Student: The target is the protein-export protein SecB, from Gammaproteobacteria: MTSDSNATAANSSGDRGPQMAIQRIYVKDMSFETPAGPDVLTREGQAQAAQEMGIGVRRLEPDRYEVMLTLTVTLKDGAQTLYLVEIHQAGVFMISGLEEAELTQVLNVHCPTVLFPYAREAVDSTVMRGGFPPLLLPPVNFDGLYRQAAAQRAAGGTAA

The starting design is this minibinder: QDIEYLYFALEAEVTPTDGGGWKWTPKRLVVVFVPKDDDDDEPTEEDRQEARRLARRLLRRLQ

Predicted complex (target, then binder):
């Protein structure tokens, strides 16, 4: 037994600790457009990518959450838009045994970390159907992003 | 329910590789929390659009 009176034995019970399970992973919505088509892309040319991601959460039941990672990529060559792709990658997660701050972190870090590889593959399969090579989005450090956002808010409330 | 939601925006240059993919060179990165009305369980579409506009404004200021 530990000497701690709030006793890790009482709080470390495996049947009452934090739990997380993945129940479903699916694409809720997807869109793709290529104004000029793939023939304008040169594989030796440099392009500009804009990647945007947003996290949404819908509580389905007290311990069940639908987490949606919206991933938007715009590929441009100068002023010309080569394509725009948007994937709404969702998953249903069972999450219990967490305080609110811990839950917020799980929903903004762990769940998107699980979903991102699926969203990345969905982007690539979609752009390939448009006749473009796969983009192979780099890994994303959601923990780092969450910490950055929290630090920015603490330092002054706005990033400007 | 005070769940905050992240929004992330990245601008990068991409260059084709010999293997058929792209090499990513990040240029600017912004991350923000999406504002949300305390009365709502989740952000509305207008809240998400506001976060997008904010992120794009911040990206322009990082030049």
């Amino acid at each position: 037994m530990t000497s701690d009176s709030n006793a890790t034995a009482a709080n470390s019970s495996g049947d009452r600790g934090p739990q997380m399970a993945i129940q479903r992973i699916y694409v809720k919505d997807m869109s793709f457009e290529t104004p000029a088509g793939p023939d304008v892309l040169t594989r030796e040319g440099q392009a500009q990518a804009a990647q945007e991601m947003g996290i949404g959460v819908r509580r389905l039941e007290p311990d069940r959450y639908e987490v949606m990672l919206t991933l938007t990529v715009t590929l441009k060559d100068g002023a010309q838009t080569l394509y725009l792709v948007e994937i709404h990658q969702a998953g249903v997660f069972m999450i219990s045994g967490l305080e609110e701050a811990e839950l917020t972190q799980v929903l903004n870090v762990h769940c998107p970390t699980v979903l991102f590889p699926y969203a990345r593959e969905a982007v690539d399969s979609t752009v390939m159907r448009g006749g473009f090579p796969p983009l192979l989005l780099p890994p994303v450090n959601f923990d780092g992003l969450y910490r950055q956002a929290a630090a920015q808010r603490a330092a002054g409330g706005t990033a400007a | 329910q005070d769940i905050e939601y992240l929004y992330f925006a990245l601008e990068a240059e991409v260059t084709p590789t010999d293997g058929g993919g792209w090499k990513w060179t990040p240029k600017r990165l912004v991350v923000v929390f999406v504002p949300k009305d305390d009365d709502d369980d989740e952000p509305t579409e207008e809240d998400r659009q506001e976060a997008r506009r904010l992120a794009r404004r911040l990206l322009r200021r990082l030049q």

Tutor: The structures and binding effects that follow are plausible, but they are computed, not measured.

Student: In the first trial, is Q1S with F8L likely to hurt the interaction?

Tutor: No, it probably stays the same, so neither substitution is kept. Binder position 1 only grazes the target either way. In the binder's first strand, L8 keeps phenylalanine's backbone hydrogen bonding to target M53 and its packing on M53 and L145, while binder L10 takes over the contact with target Q51. An aromatic ring seems dispensable here.

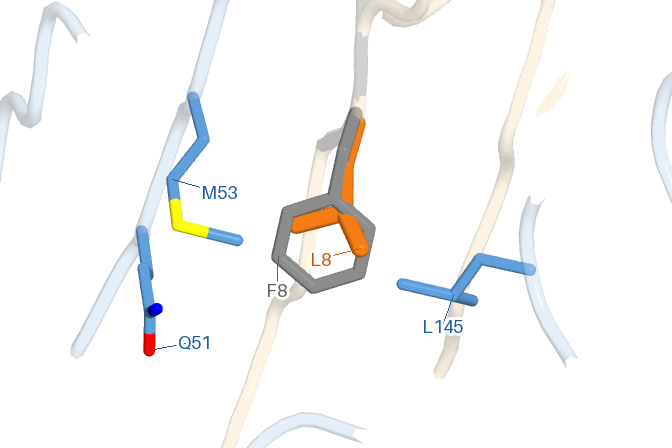
F8L beside target Q51, M53 and L145, with the old side chain gray, the new one orange and target residues blue. Here and below, any dashes link polar atoms that lie close in one sampled model; some don't hold up in repeat predictions, and the text doesn't count them.

Student: Does A9Y with R52F reduce the binder's affinity?

Tutor: No, predicted affinity holds, and both are set aside. Y9 reaches target A50 and E52, but on the binder's helix, F52 replaces a salt bridge to that glutamate with mere packing. Gains and losses may cancel.

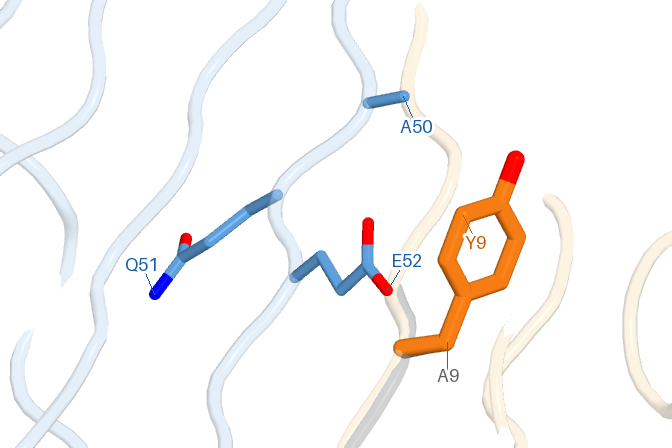
A9Y with target A50, Q51 and E52.

Student: Is the I3Y, E42D variant a weaker or stronger partner?

Tutor: Apparently neither, by prediction, so the starting design stays. The larger Y3 covers target L103 as well as L107, while the shorter D42, in a binder loop, loses its contact with target R58.

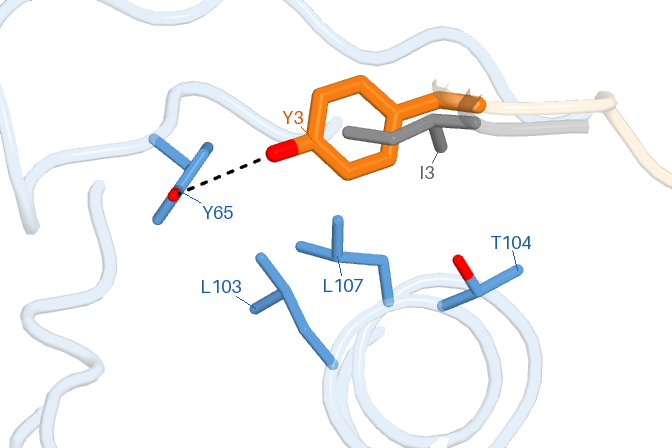
I3Y among target Y65, L103, T104 and L107.

Student: Is Y5F with F33L likely to hurt binding?

Tutor: No, it should actually help, making this the best design so far. F5 sheds the hydroxyl and still lies against target I55 and V57. In the binder's second strand, L33 stays on the target's helix at Y146, A149 and A150 but leaves R153. Purely nonpolar side chains plausibly suit these greasy patches, though neither substitution can be credited alone.

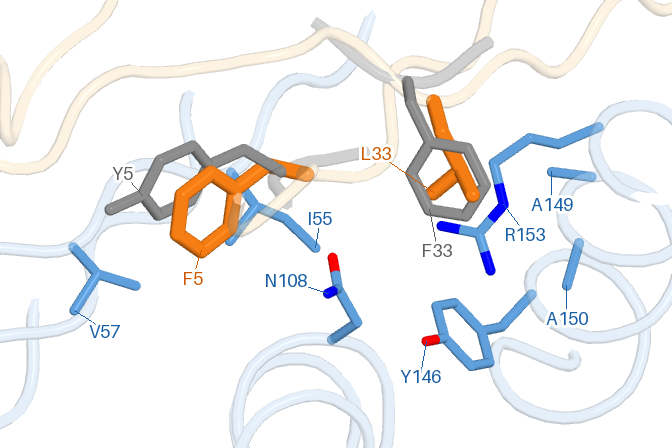
Y5F and F33L with target I55, V57, Y146, A149, A150 and R153.

Student: Does L6A with E13D lower affinity?

Tutor: Yes, predicted affinity falls sharply, and the pair is rejected. No reliable bound arrangement emerges. Binder L6 normally sits against target I55 and L145, with its backbone hydrogen bonded to I55 and N108, whereas E13 only brushes the target. I suspect alanine leaves a hollow in a hydrophobic site, but this trial cannot separate the substitutions.

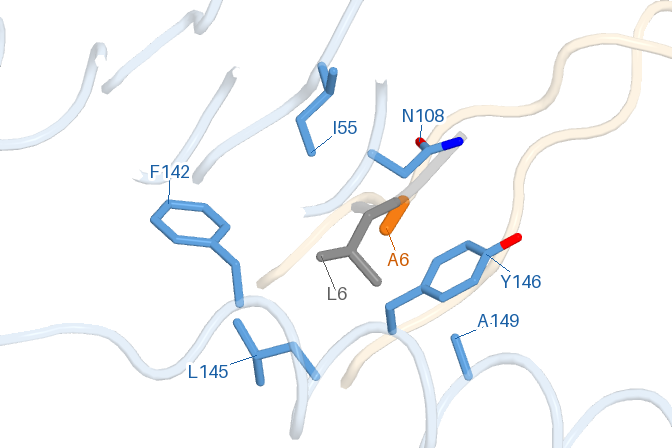
L6A among target I55, N108, F142, L145 and Y146.

Student: Is the D39L variant a weaker or stronger partner?

Tutor: Stronger, the prediction suggests, and it becomes the best design so far. The aspartate in this binder loop has no lasting target contact. Leucine rests on target V57 and makes backbone hydrogen bonding with R59. Being easier to bury than a charged group, it may help the loop settle against the target's strand.

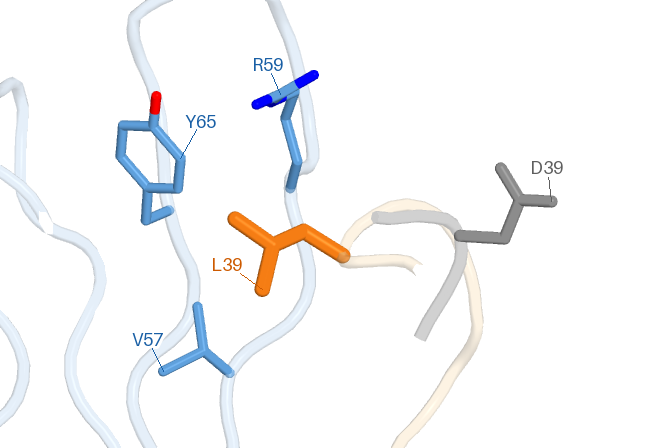
D39L near target V57, R59 and Y65, with the old binder laid onto the new pose.

Student: Is V32M with L58I likely to harm the interaction?

Tutor: No, it probably makes little difference, and neither is kept. Binder position 32 skims target A149 before and after, and position 58, in the helix, loses only a faint touch on target A159. Both are peripheral.

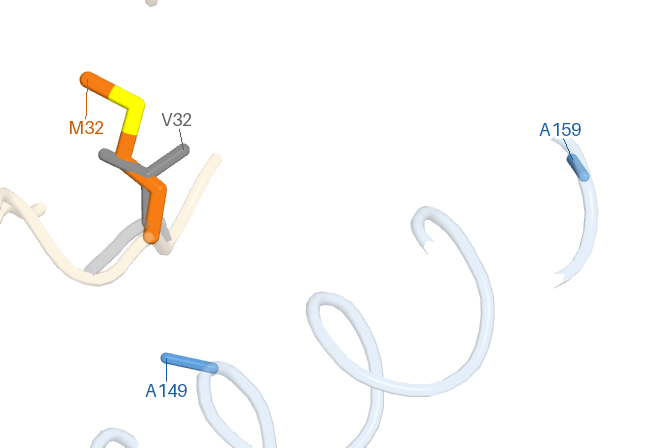
V32M with target A149 and A159.

Student: Does W24Y with L39Q reduce affinity?

Tutor: Yes, the model has it falling, so both are dropped. In the binder's second strand, Y24 still lies along the target's L135 to P138 loop but loses tryptophan's reach to A49. The polar Q39 gives up leucine's contacts with target V57 and R59. Either loss could be responsible.

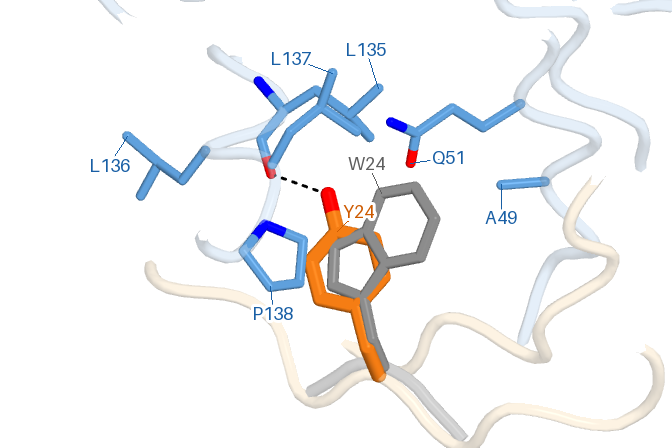
W24Y beside target A49, L135, L136, L137 and P138.

Student: Is the L33Q, P43I variant a weaker or stronger partner?

Tutor: Much weaker, according to the prediction, and it is discarded. Q33 keeps target A149 but loses Y146 and A150; an amide is probably a poor match for that nonpolar surface. I43 shifts from target G56 and V57 to I55 and G56, and binder E42 loses its salt bridge to target K28. Removing proline may also unsettle the loop.

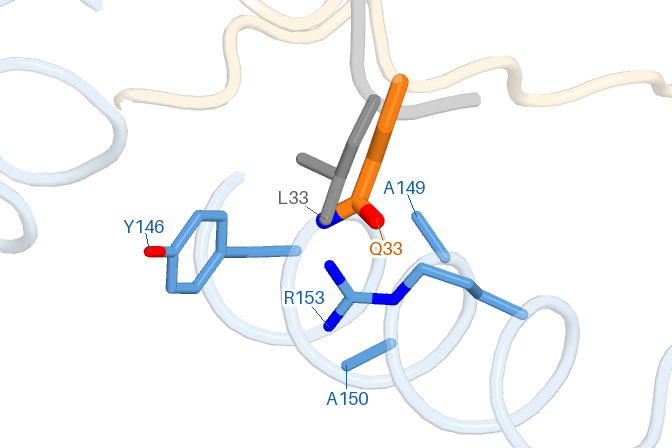
L33Q facing target Y146, A149, A150 and R153.

Student: Is W22L likely to hurt the interaction?

Tutor: No, it probably stays level, and tryptophan is retained. Binder W22 packs against target P133 and L135 and hydrogen bonds to the backbone of P134, while leucine hardly reaches that loop. The contacts don't explain why the loss costs so little.

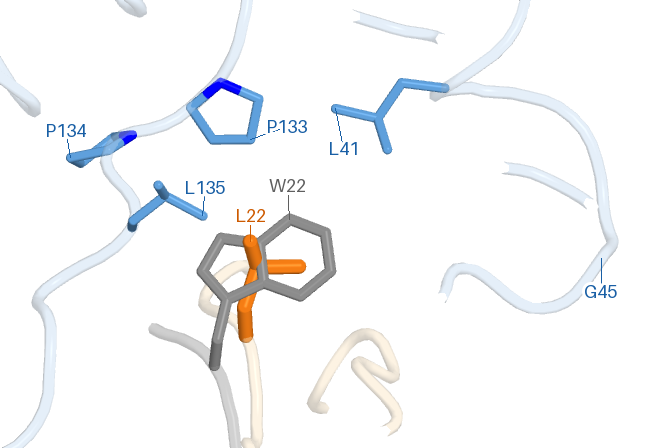
W22L near target L41, P133, P134 and L135.

Student: Does A12W reduce affinity?

Tutor: No, computed affinity is about unchanged, so alanine stays. W12 preserves the backbone pairing with target A49, adds packing on A49 and P138, and hydrogen bonds to Q51, while binder F8 loses its contact with Q51. There is room for bulk, but no evident reward.

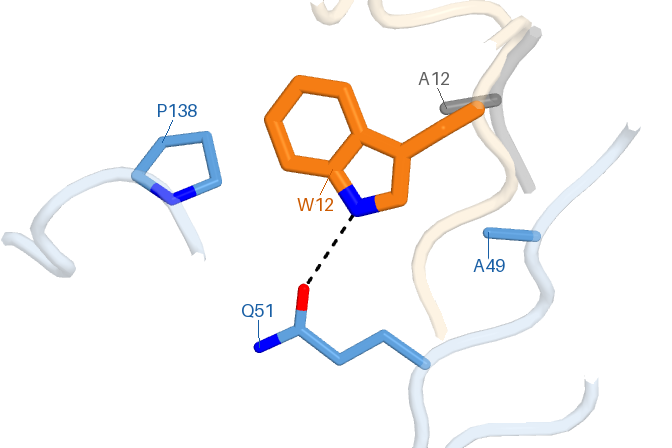
A12W with target A49, Q51 and P138.

Student: Is the V31A variant a weaker or stronger partner?

Tutor: Neither, as modelled, and valine remains. In the binder's second strand, alanine keeps target L145 but gives up Q148, A149 and a backbone hydrogen bond to Q152. Those contacts seem to contribute little.

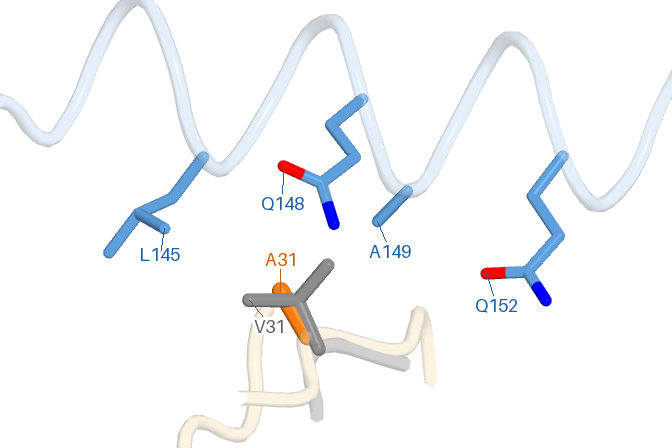
V31A against target L145, Q148, A149 and Q152.

Student: Is L39R with R52N likely to impair binding?

Tutor: Yes, it likely does, and neither goes forward. R39 loses hold of target V57 and R59, and a positive charge may be unwelcome near that arginine. Binder N52 loses the salt bridges to target E52 and E86. The blame cannot be divided, but aspartate, glutamine and arginine at 39 all lack leucine's contacts.

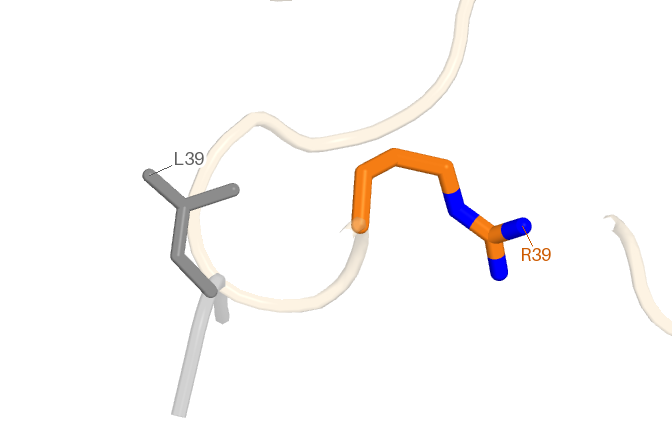
L39R, with the old binder laid onto the new pose and no target residue close enough to draw.

Student: Does F8H with W24I reduce affinity?

Tutor: Yes, the predicted drop is large, with no dependable docked structure, so both are rejected. Histidine brings polarity to the binder position that meets target M53 and L145. Isoleucine probably cannot span target A49, L135, L137 and P138 as tryptophan does. Either or both may undo the fit.

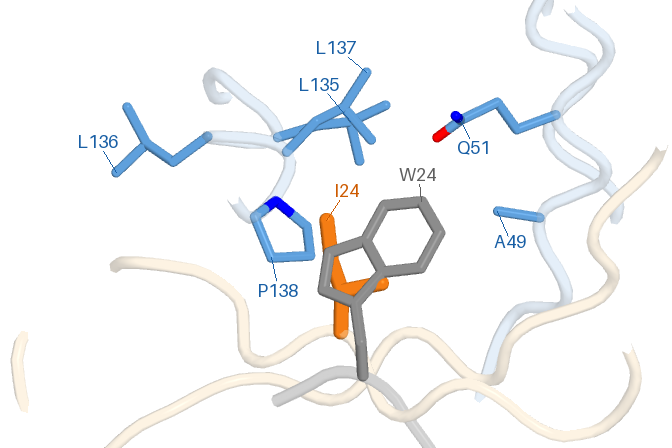
W24I with target A49, L135, L137 and P138.

Student: Is the F5H, P43F variant a weaker or stronger partner?

Tutor: Weaker, the model suggests, so it is not kept. H5 hydrogen bonds to the backbone of target I55 but no longer packs against I55 or L107. F43 moves onto target G54, I55 and T70, and binder L6 loses its packing on I55. The new contacts seem not to repay the disturbed hydrophobic cluster.

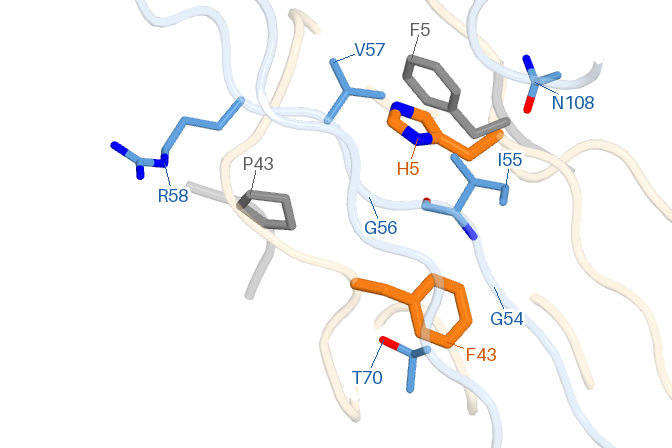
F5H and P43F around target G54, I55, G56, V57 and T70.

Student: Is F8M with A9L likely to hurt the interaction?

Tutor: No, it should improve it, giving a new best design so far. Flexible, nonpolar M8 keeps phenylalanine's contacts with target Q51, M53 and L145. L9 packs against target E52, which alanine hardly reaches. That may help, but Y9 also reaches it in a variant with no gain, so the cause remains open.

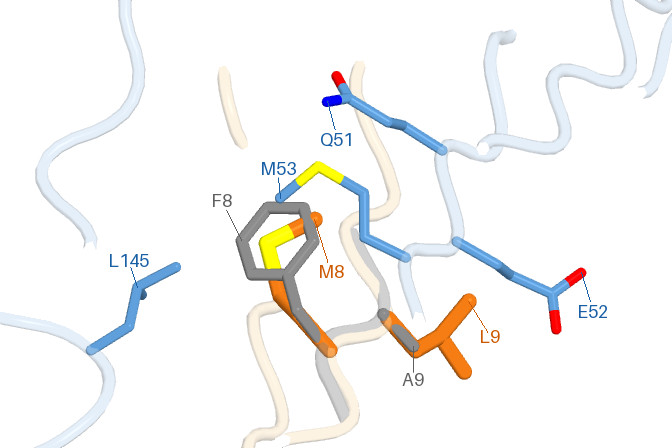
F8M and A9L with target Q51, E52, M53 and L145.

Student: Does E13D with D41R lower affinity?

Tutor: No, it raises predicted affinity, and this is now the best design so far. D13 trades a hydrogen bond to target Q46 for packing, and binder position 41 only grazes target V57 and R58 either way. These contacts don't account for the gain. Still, E13D being tolerated here points toward L6A as the trouble in their earlier pairing.

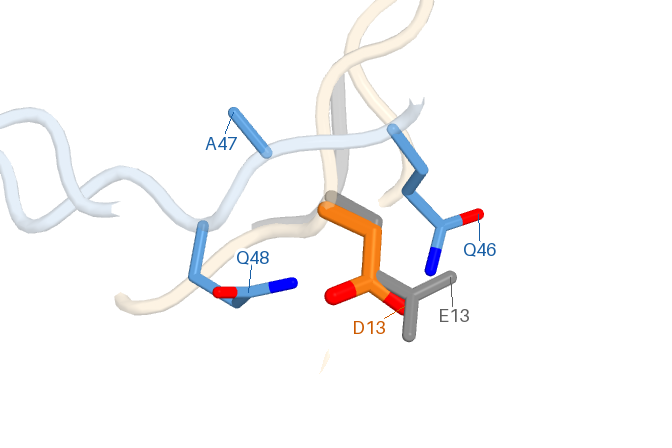
E13D beside target Q46, A47 and Q48.

Student: Is the Y7Q, R52N variant a weaker or stronger partner?

Tutor: Weaker, by prediction, so both are left out. Binder Y7 hydrogen bonds to target E52 and lies over M53 and G54, whereas Q7 only bonds to the backbone of M53. Binder N52 swaps the salt bridge to target E52 for a hydrogen bond. Less packing and a lost charge pair could both matter.

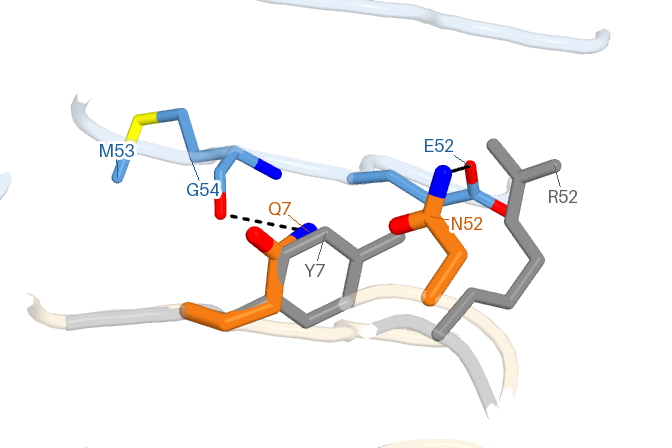
Y7Q and R52N with target E52, M53 and G54.

Student: Is V30A with A55L likely to hurt binding?

Tutor: No, it should help, and it becomes the best design so far. Neither position, in the binder's second strand and helix respectively, holds a steady target contact before or after, and binder Y7 and L39 even lose some. The interface offers no explanation; better packing within the binder is only a guess.

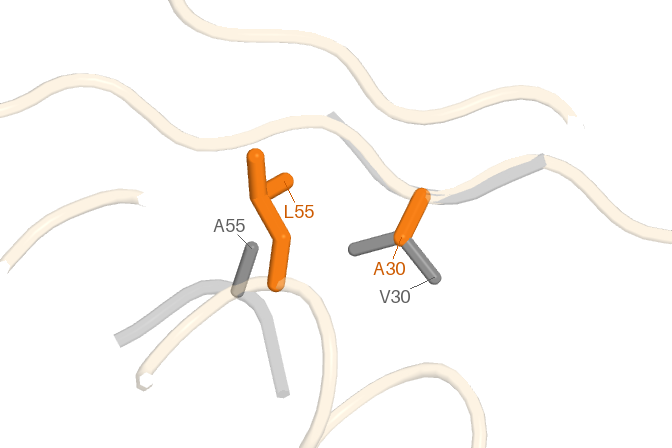
V30A and A55L, with no target residue close enough to draw.

Student: Which design is best overall?

Tutor: That one, carrying Y5F, F8M, A9L, E13D, V30A, F33L, D39L, D41R and A55L. It is predicted to bind far better than the start, with a confidently modelled interface: QDIEFLYMLLEADVTPTDGGGWKWTPKRLAVVLVPKDDLDREPTEEDRQEARRLLRRLLRRLQ

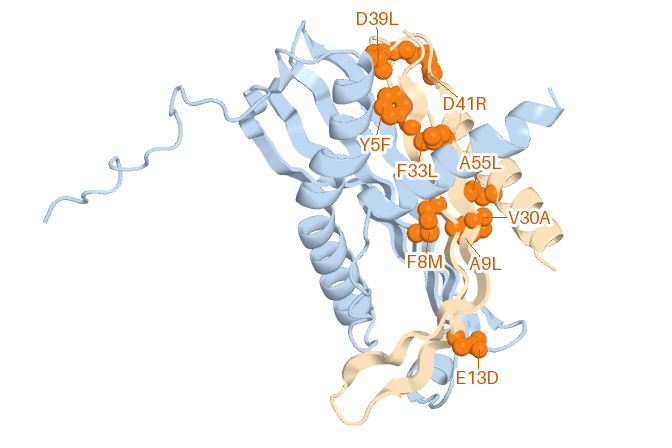
The whole final complex, with the target pale blue, the binder pale orange and side chains that differ from the start as orange spheres.

Student: What does this target want from a binder?

Tutor: The predictions favor a strand whose backbone, at positions 6, 8, 10, 12 and 14, pairs with the target's strand from I55 back to A47. Nonpolar side chains flank that pairing: phenylalanine at 5, leucine at 6, and methionine, phenylalanine or leucine at 8, covering target M53, I55, V57 and L145. They also favor binder W24 against the target's L135 to P138 loop, L33 on the helix at Y146, and L39 beside R59, the only gain traced to a single substitution. Binder Y7, P43 and R52, which pairs with target E52, look worth keeping, while positions 12, 22 and 31 tolerate the size changes tried.

The predictions discourage shrinking binder L6 or W24, replacing P43, and putting polar side chains at 5, 8, 33 or 39, though most of those warnings rest on paired substitutions. Extra contacts alone do not reliably improve predicted binding.